The target is an ABM domain-containing protein, possibly just one domain of it.

Target sequence: MSTDNNQIILNIRFKIKPGKKEAFRESLFAMISNFKSEPAFVNAIVSDDLDHSDDLVIYEIWQGTRESWVQHELTKPYRAEYEGALTNLIDDRIVSWLEPVGEWGSTLTNVRQ

Starting antibody Fv, numbered sequentially along each chain: VH: QVQLVQSGAEVKKPGASVKVSCKASGYTFTDYSHHWVRQAPGQGLEWIGKIDLEKDKTHFNQKFEDRATLTVDRSTSTVYMELSSLRSEDTAVYYCAKEYKLYFDYWGQGTTVTVSS VL: DIQMTQSPSSLSASVGDRVTITCRTSGNILEYLAWYQQKPGKAPKLLIYNALFLQDAVPSRFSGSGSGTDYTLTISSLQPEDFATYYCQHLNAYSATFGGGTKVEIK

The two are predicted to dock like this:
């Protein structure tokens, strides 16, 4: 069974500046901590890249479309400090806008905080 | 009816300072950041800086950091931009603008500053 | 520091033409981009916010598109009142940057 077409996924790879990974992770997690209050938020997973130690990847699932996400979530005030700090913390972010086509498995635990 | 009304044209000599005012009305002045942008004759838009009234902080384009000062009078809902050590290259129209959700929704009418010897 | 490269710097077109203006950024700005129209002797006016959305009272012939580092303003059928200079802009909590501008002239 395919996934619900009311969902949109952002998969973002951050190319973090040398020596800035801890500071960036703190900024990102502070921003993400607001997601639980958003009605459209479904789930987010932040991962280290085992082959590229200065990379961090977030996979985030939201209800809605790309247009509704840009309209409603991009303007949230809690994003402002995070967005403003990026040029000092990362070299690049690579954003993929994805639509689910299938889902298998169980929910992740929250032990990684 | 949101309005940003700027002070009148100024003529200055090199080395002087200029102070341009921007009076806001029609919204809660302290809820929003205010920006200054200039435009030299025949040229594009150049950002000077902003004042964030909620956080009581200023930020500047590095080019202007040593010469520009932004201040406010909360009782009159007025933002001021002062640019010191004026040069002929500072001849421009100076605009104030209101920020809303990371874009400028309203602009002042502009103030022409002419720097000539 | 995000650099904004706007092209073309100028163009001439006839009434009714489709006009496309591009803005390329030095880093991914995640649709934090606005488009402004400026007529001679006037302050700029907001057309498009967050890359995609029309400001109130802006004619529907204007549209914004793009993502990441590549953004486009389109005028689907150019009108005489569209003779103006257009600017893209990125703003974050600390700074703002404008593109160099695109002057649209009616042929």
């Amino acid at each position: 069974m395919s996934t619900d077409n009311n969902q949109i996924i952002l998969n973002i790879r951050f190319k973090i500046k040398p020596g800035k990974k801890e500071a960036f992770r703190e900024s990102l997690f502070a921003m993400i901590s607001n997601f639980k209050s958003e009605p459209a938020f479904v789930n987010a997973i932040v991962s280290d890249d085992l082959d590229h130690s200065d990379d961090l990847v977030i996979y985030e699932i939201w209800q809605g479309t790309r247009e509704s996400w840009v309209q409603h979530e991009l303007t949230k005030p809690y994003r402002a400090e995070y967005e403003g700090a990026l040029t000092n913390l990362i070299d690049d972010r690579i954003v993929s806008w994805l639509e689910p086509v299938g889902e298998w498995g169980s929910t992740l635990t929250n032990v990684r905080q | 009816q949101v309005q940003l009304v700027q002070s009148g044209a100024e003529v200055k000599k090199p080395g002087a300072s200029v102070k341009v005012s921007c009076k806001a009305s029609g919204y809660t002045f302290t809820d929003y950041s205010h920006h200054w942008v200039r435009q030299a004759p025949g040229q594009g838009l150049e950002w000077i800086g902003k004042i964030d009234l909620e956080k009581d902080k200023t930020h500047f384009n590095q080019k202007f950091e040593d010469r520009a000062t932004l201040t406010v009078d909360r009782s009159t809902s007025t933002v001021y931009m002062e640019l010191s050590s004026l040069r002929s290259e500072d001849t421009a129209v100076y605009y104030c603008a209101k920020e809303y959700k990371l874009y400028f929704d309203y602009w002042g009418q502009g103030t022409t500053v002419t720097v000539s010897s | 520091d995000i650099q904004m490269t706007q092209s073309p710097s100028s163009l001439s077109a006839s009434v009714g033409d489709r006009v496309t203006i591009t803005c390329r950024t030095s880093g991914n700005i995640l649709e934090y981009l606005a488009w402004y129209q400026q007529k001679p002797g006037k302050a700029p006016k907001l057309l498009i916010y967050n890359a995609l959305f029309l400001q109130d009272a802006v004619p529907s012939r204007f549209s914004g598109s793009g993502s990441g580092t590549d953004y486009t303003l389109t005028i689907s059928s150019l009108q005489p009142e569209d003779f103006a200079t257009y600017y893209c802009q990125h703003l974050n909590a600390y700074s703002a940057t404008f593109g160099g501008g695109t002057k649209v002239e009616i042929k």

Nothing here comes from a binding experiment, and every structure and outcome is a prediction.

Light-chain Leu52Ile, in CDR-L2, leaves the binder no more or less sticky in the prediction. Leucine rests against target Val70, while isoleucine only grazes target Glu67. Giving up that hydrophobic contact costs nothing evident, which suggests a peripheral position. Leu52 stays.

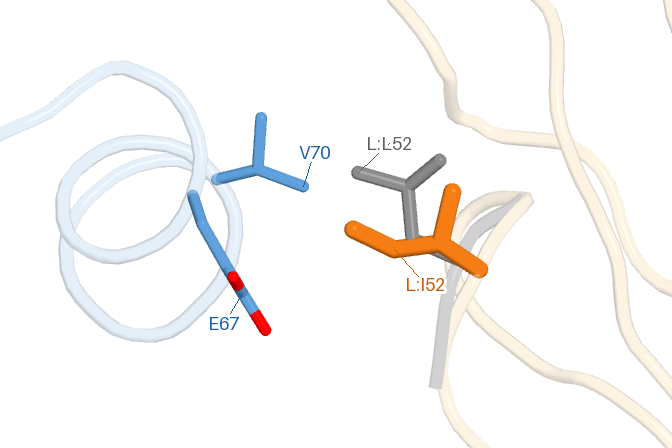
Light-chain Leu52Ile beside target Glu67 and Val70, with the old side chain gray, the new one orange and target residues blue. Each close-up shows one of several predicted models, with close polar atoms joined by dashes; the description keeps to bonds found in a majority of the models.

Light-chain Tyr32Lys is a large predicted loss for binding. This CDR-L1 tyrosine lies against target Leu74 and Glu83, and hydrogen-bonds to Arg79 and the Leu74 backbone. With lysine, no reliable bound arrangement emerges. A positive charge may be unwelcome between a hydrophobic residue and an arginine, even with a glutamate nearby.

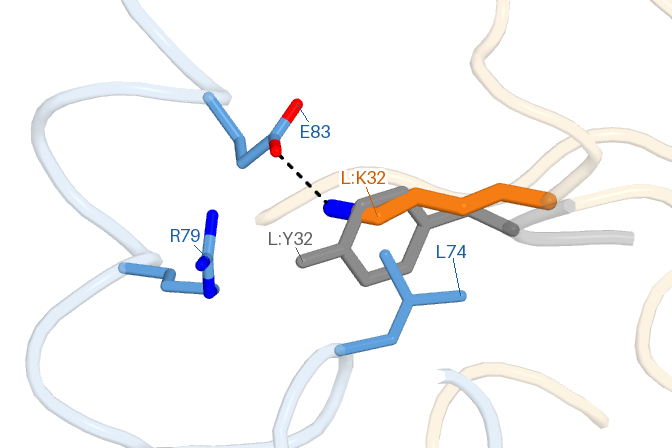
Light-chain Tyr32Lys with target Leu74, Arg79 and Glu83.

The short version for light-chain Asn92Ser: likely worse binding. The asparagine, in CDR-L3, sits against Gly84 in a target helix, and the serine mutant cannot be placed with confidence. Glycine leaves the helix surface open, and serine may be too short to cover it.

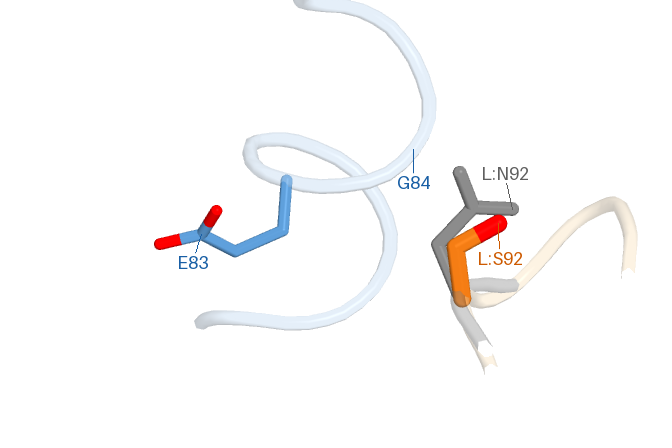
Light-chain Asn92Ser with target Glu83 and Gly84.

Light-chain Leu30Met leaves modelled stickiness about where it was. Leu30, in CDR-L1, nestles among target Trp69, Leu74, Arg93 and Val95. Methionine keeps most of these neighbors but trades Leu74 for Ile12, and light-chain Tyr32 loses its hydrogen bond to target Arg79. The pocket seems to accept another sizable hydrophobic side chain without preferring it, so leucine stays.

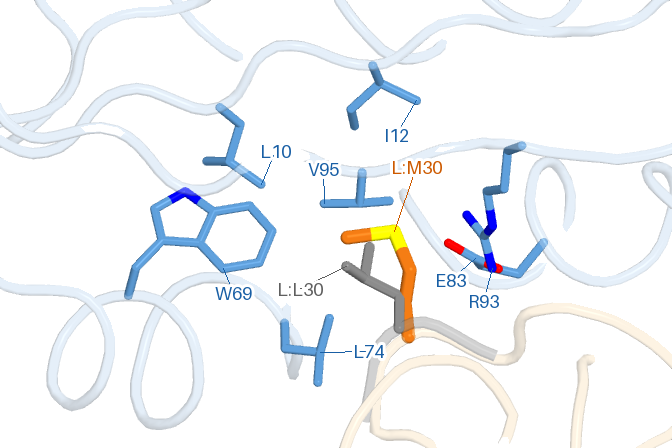
Light-chain Leu30Met among target Ile12, Trp69, Leu74, Arg93 and Val95.

Light-chain Leu30Gln is a major setback for predicted binding. The snug fit of leucine gives way to an uncertain complex. Glutamine is close to methionine in size, so the likely problem is polarity: burying an amide costs it its hydrogen bonds to water.

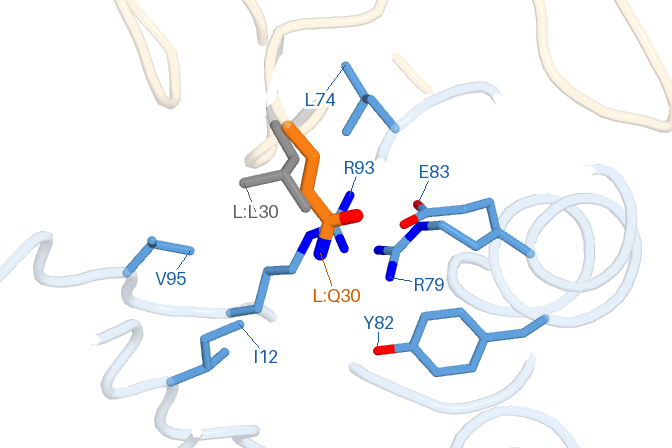
Light-chain Leu30Gln laid onto the earlier design's pose, near target Ile12, Leu74, Arg93 and Val95.

For light-chain Leu30Ser, expect much worse binding. Again there is no dependable pose to inspect. Serine is both small and polar, so it presumably leaves a gap where leucine meets target Trp69 and Val95.

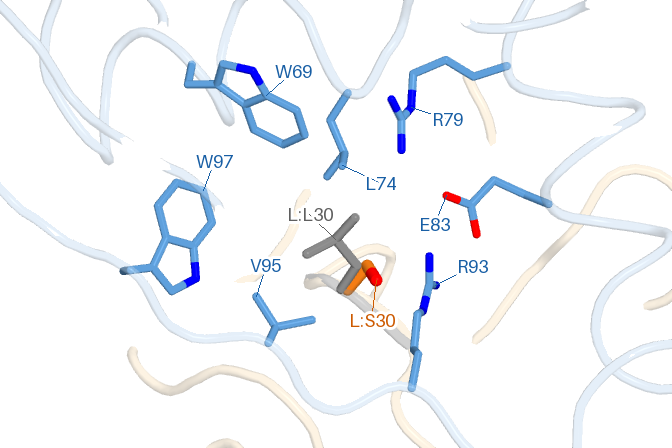
Light-chain Leu30Ser laid onto the earlier design's pose, near target Trp69, Leu74, Arg93 and Val95.

Light-chain Asn28Tyr renders the binder far less sticky in the model. Asn28, in CDR-L1, leans on Arg93 in a target strand and makes a backbone hydrogen bond with it. The tyrosine mutant has no convincing placement. A bulky ring might disrupt that close approach, though the contacts cannot confirm it.

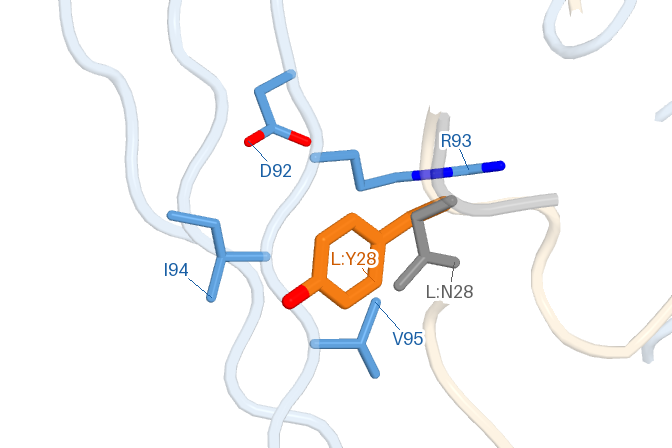
Light-chain Asn28Tyr beside target Asp92, Arg93, Ile94 and Val95.

Heavy-chain Leu102Phe is a predicted gain for binding. The CDR-H3 leucine makes no consistent contact, whereas phenylalanine reaches target Thr75 and Ala80. Light-chain Asn50 also picks up a hydrogen bond to the target's Val70 backbone. The broad ring plausibly covers a surface that small target side chains leave accessible. This becomes the best design so far.

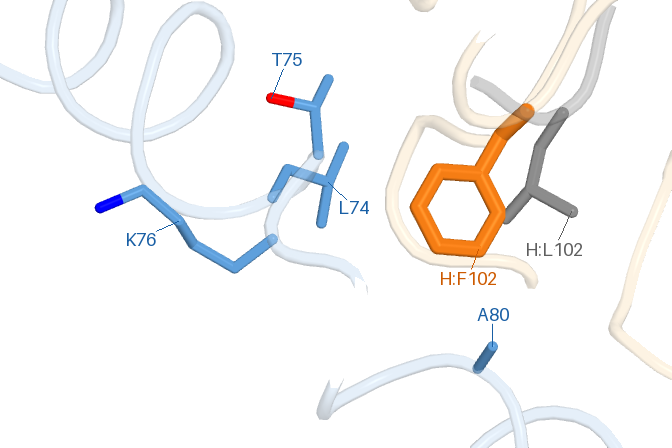
Heavy-chain Leu102Phe with target Leu74, Thr75, Lys76 and Ala80.

In short, light-chain Leu30Ala likely binds much worse. The model no longer settles on a complex. Alanine is nonpolar but cannot span the space between target Trp69, Leu74 and Val95 as leucine does, so the pocket appears to need bulk as well as hydrophobicity.

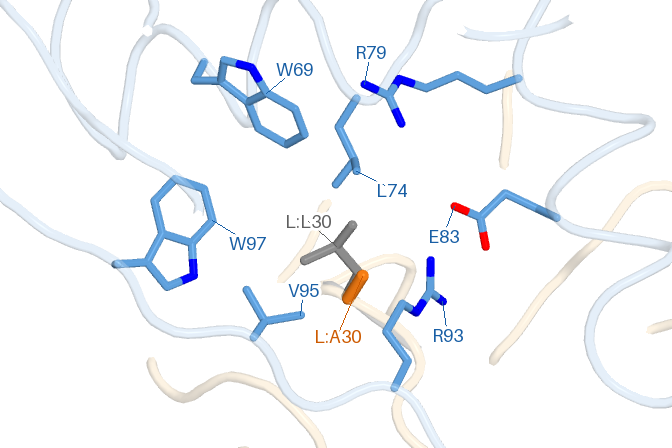
Light-chain Leu30Ala with target Trp69, Leu74, Arg93 and Val95.

Heavy-chain Phe102Asp makes the binder much less sticky, as computed. The ring that covers target Thr75 and Ala80 is gone, and the binding mode becomes unclear. A short, charged side chain is probably a poor match for their methyl groups.

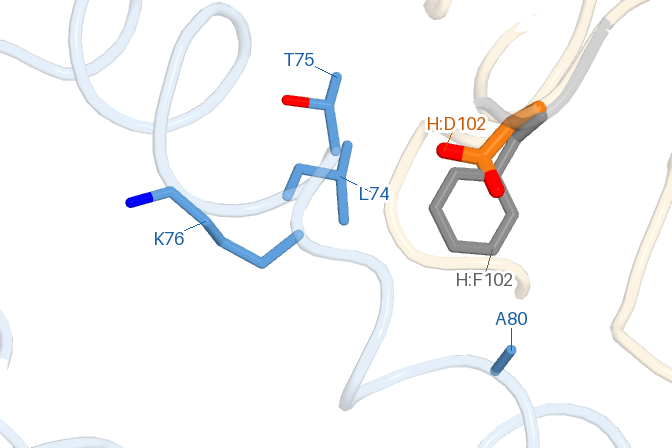
Heavy-chain Phe102Asp with target Leu74, Thr75, Lys76 and Ala80.

Light-chain Glu31Tyr is a large gain for predicted binding. The CDR-L1 glutamate forms a salt bridge with target Arg66. Tyrosine hydrogen-bonds to that arginine instead, and settles against it, Val70 and Trp97, although light-chain Asn50 loses its bond to the target's Val70 backbone. Keeping a polar link while burying hydrophobic surface seems worth more than the charge pair. Tyr31 joins heavy-chain Phe102 in the best design so far.

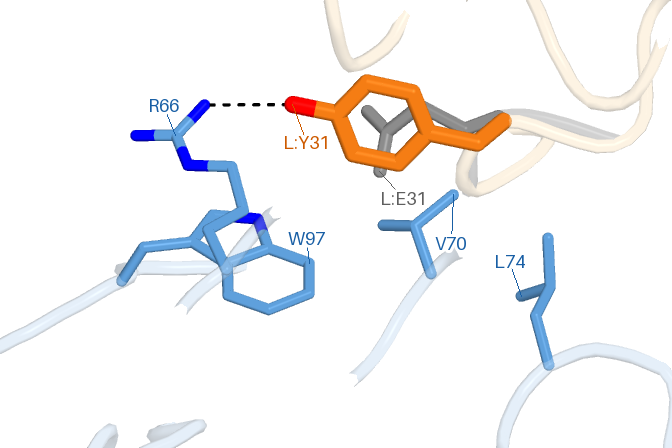
Light-chain Glu31Tyr with target Arg66, Val70, Leu74 and Trp97.

The short version for heavy-chain His34Tyr + light-chain Tyr32Leu: likely better binding. Heavy-chain position 34, in CDR-H1, has no lasting target contact with either residue. Light-chain Leu32 still lies against target Leu74 and Glu83 but lacks tyrosine's hydrogen bonds.

The surroundings shift too. Heavy-chain Phe102 reaches target Arg79, light-chain Tyr49 hydrogen-bonds to target Gln71, and light-chain Asn50 regains its bond to the target's Val70 backbone. Meanwhile, light-chain Tyr31, Asn50 and Leu52 stop packing against target Arg66, Leu74 and Val70, respectively. The smaller leucine may let its neighbors resettle, but neither substitution is tested alone, so neither can take the credit. Both are carried forward.

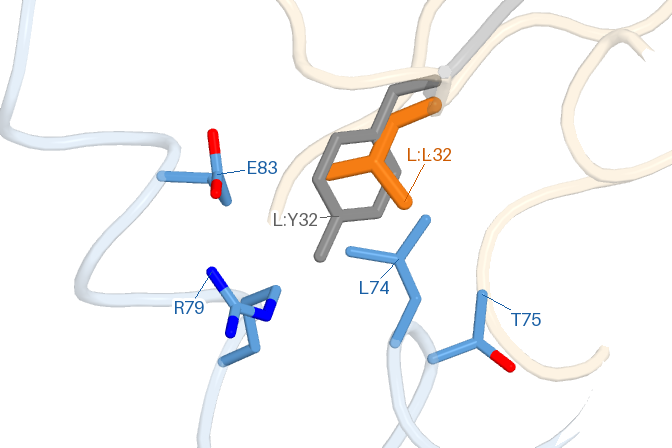
Light-chain Tyr32Leu with target Leu74, Thr75, Arg79 and Glu83.

Light-chain Asn50Phe renders the modelled binder far less sticky. In CDR-L2, the ring touches target Thr75 but cannot replace asparagine's hydrogen bond to the Val70 backbone. Light-chain Tyr49 also loses its bond to target Gln71, and light-chain Asn92 and Ala93 lose links to target Glu83 and Ala80. Such scattered losses suggest that the extra bulk changes how the Fv sits.

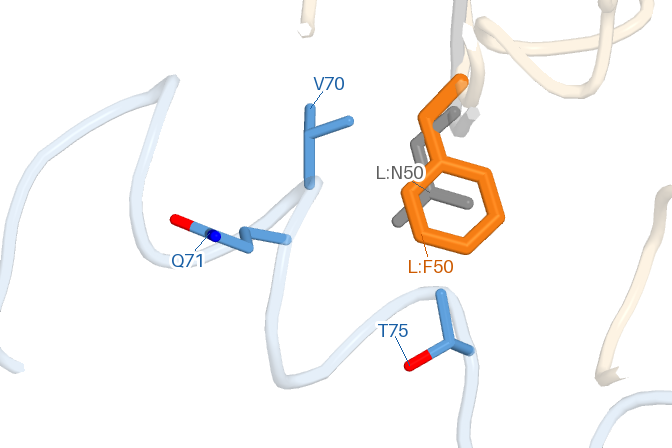
Light-chain Asn50Phe with target Val70, Gln71 and Thr75.

Heavy-chain Phe102Leu, a reversion, is a computed loss for binding. In this background leucine does touch target Thr75 and Ala80, but it misses Arg79, which phenylalanine reaches. Light-chain Asn50 regains contact with target Leu74, apparently without making up the difference. The ring's greater coverage still seems to matter.

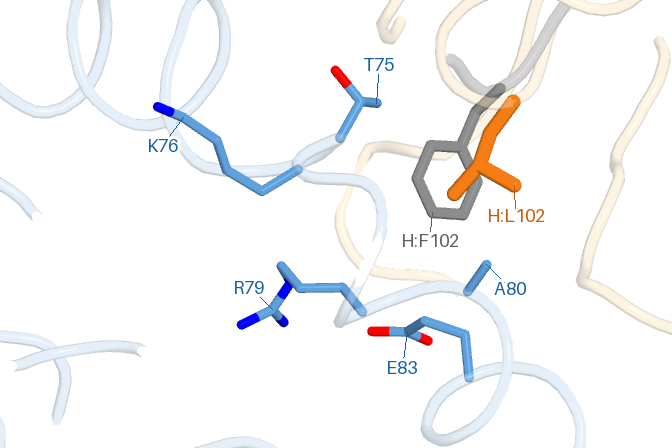
Heavy-chain Phe102Leu with target Thr75, Arg79 and Ala80.

For light-chain Asn92Met, the forecast is worse binding. Asparagine now sits against target Glu83 and Gly84, while methionine finds no stable contact. Light-chain Ala93 loses its backbone-to-backbone hydrogen bond with target Ala80, and both it and light-chain Tyr94 come away from target Glu81. Since serine also falls short, asparagine's particular size and polarity may help seat CDR-L3 on this helix.

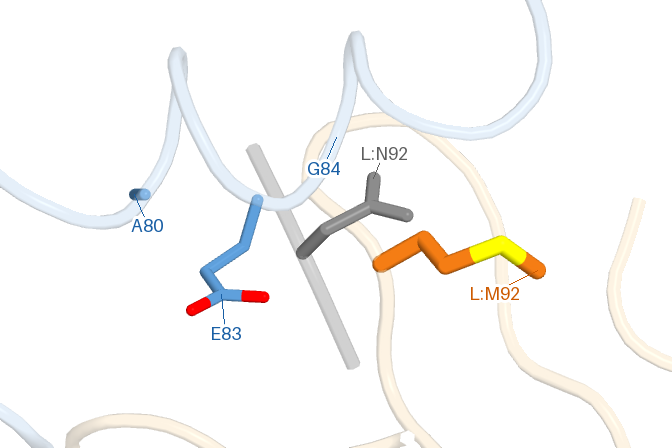
Light-chain Asn92Met with target Ala80, Glu83 and Gly84.

Heavy-chain Lys101Arg + Phe102Trp leaves the binder much less sticky in the prediction. Arginine keeps lysine's contact with target Thr75 and adds a hydrogen bond to it. Tryptophan keeps phenylalanine's neighbors, extends to target Glu83 and hydrogen-bonds to the backbone of Leu74 and Thr75. These richer contacts do not explain the result, and the blame cannot be assigned to either CDR-H3 substitution alone.

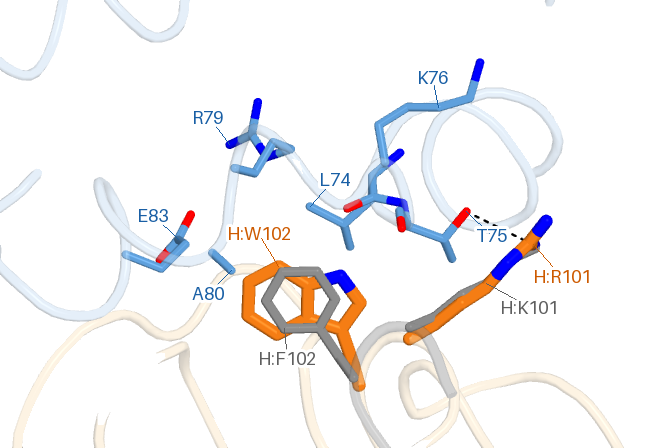
Heavy-chain Lys101Arg + Phe102Trp with target Leu74, Thr75, Arg79, Ala80 and Glu83.

Heavy-chain Phe102Asp, in this later background, is a predicted loss for binding. Aspartate only brushes target Leu74 and Thr75, in place of the ring's packing on Thr75, Arg79 and Ala80. Light-chain Tyr31 recovers its packing against target Arg66, but light-chain Asn92 and Ala93 lose their links to target Glu83 and Ala80. The drop is milder than before, perhaps because the intervening substitutions help hold the complex together.

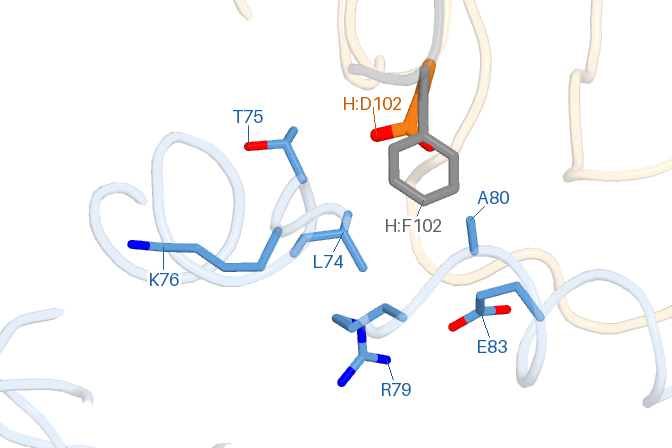
Heavy-chain Phe102Asp with target Leu74, Thr75, Arg79 and Ala80.

The best design overall carries heavy-chain His34Tyr + Leu102Phe and light-chain Glu31Tyr + Tyr32Leu. It is predicted to bind far better than the starting Fv, with a confidently modelled interface.

Final sequence: VH: QVQLVQSGAEVKKPGASVKVSCKASGYTFTDYSYHWVRQAPGQGLEWIGKIDLEKDKTHFNQKFEDRATLTVDRSTSTVYMELSSLRSEDTAVYYCAKEYKFYFDYWGQGTTVTVSS VL: DIQMTQSPSSLSASVGDRVTITCRTSGNILYLLAWYQQKPGKAPKLLIYNALFLQDAVPSRFSGSGSGTDYTLTISSLQPEDFATYYCQHLNAYSATFGGGTKVEIK

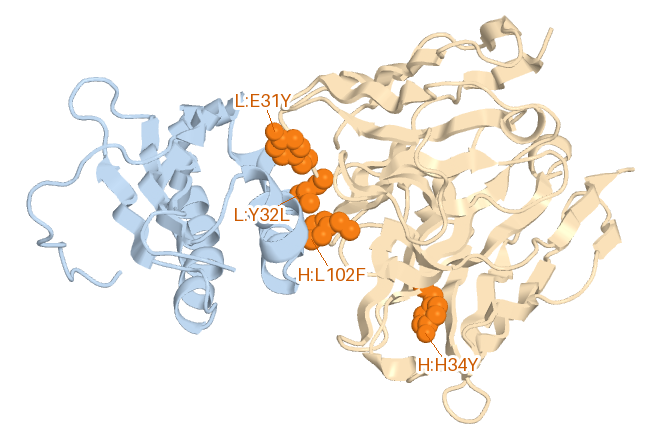
The final complex, with the target pale blue, the binder pale orange and side chains that differ from the start as orange spheres.

For this target, the predictions favor hydrophobic bulk at a few well-matched sites. Light-chain position 30 needs leucine or methionine in the pocket formed by target Trp69, Leu74, Arg93 and Val95. Light-chain 31 does better with tyrosine than glutamate, linking to target Arg66 while covering Val70 and Trp97. Light-chain 32 accommodates tyrosine or leucine against target Leu74 and Glu83, with leucine tested only alongside heavy-chain Tyr34. Heavy-chain 102 favors phenylalanine over target Thr75, Arg79 and Ala80.

Around these sites, the predictions favor keeping the light-chain asparagines: Asn28 at target Arg93, Asn50 at the target's Val70 backbone, and Asn92 at target Glu83 and Gly84. The salt bridge from heavy-chain Lys55 to target Glu81 and the packing of light-chain Phe53 on target Glu67, Val70 and Gln71 are present in both the starting and final designs, though neither is tested.

On the light chain, the models argue against small or polar residues at 30, lysine at 32, the aromatic rings tried at 28 and 50, and serine or methionine at 92. On the heavy chain, they disfavor aspartate at 102 and the Arg101 + Trp102 pair, which shows that extra contacts alone need not improve predicted binding.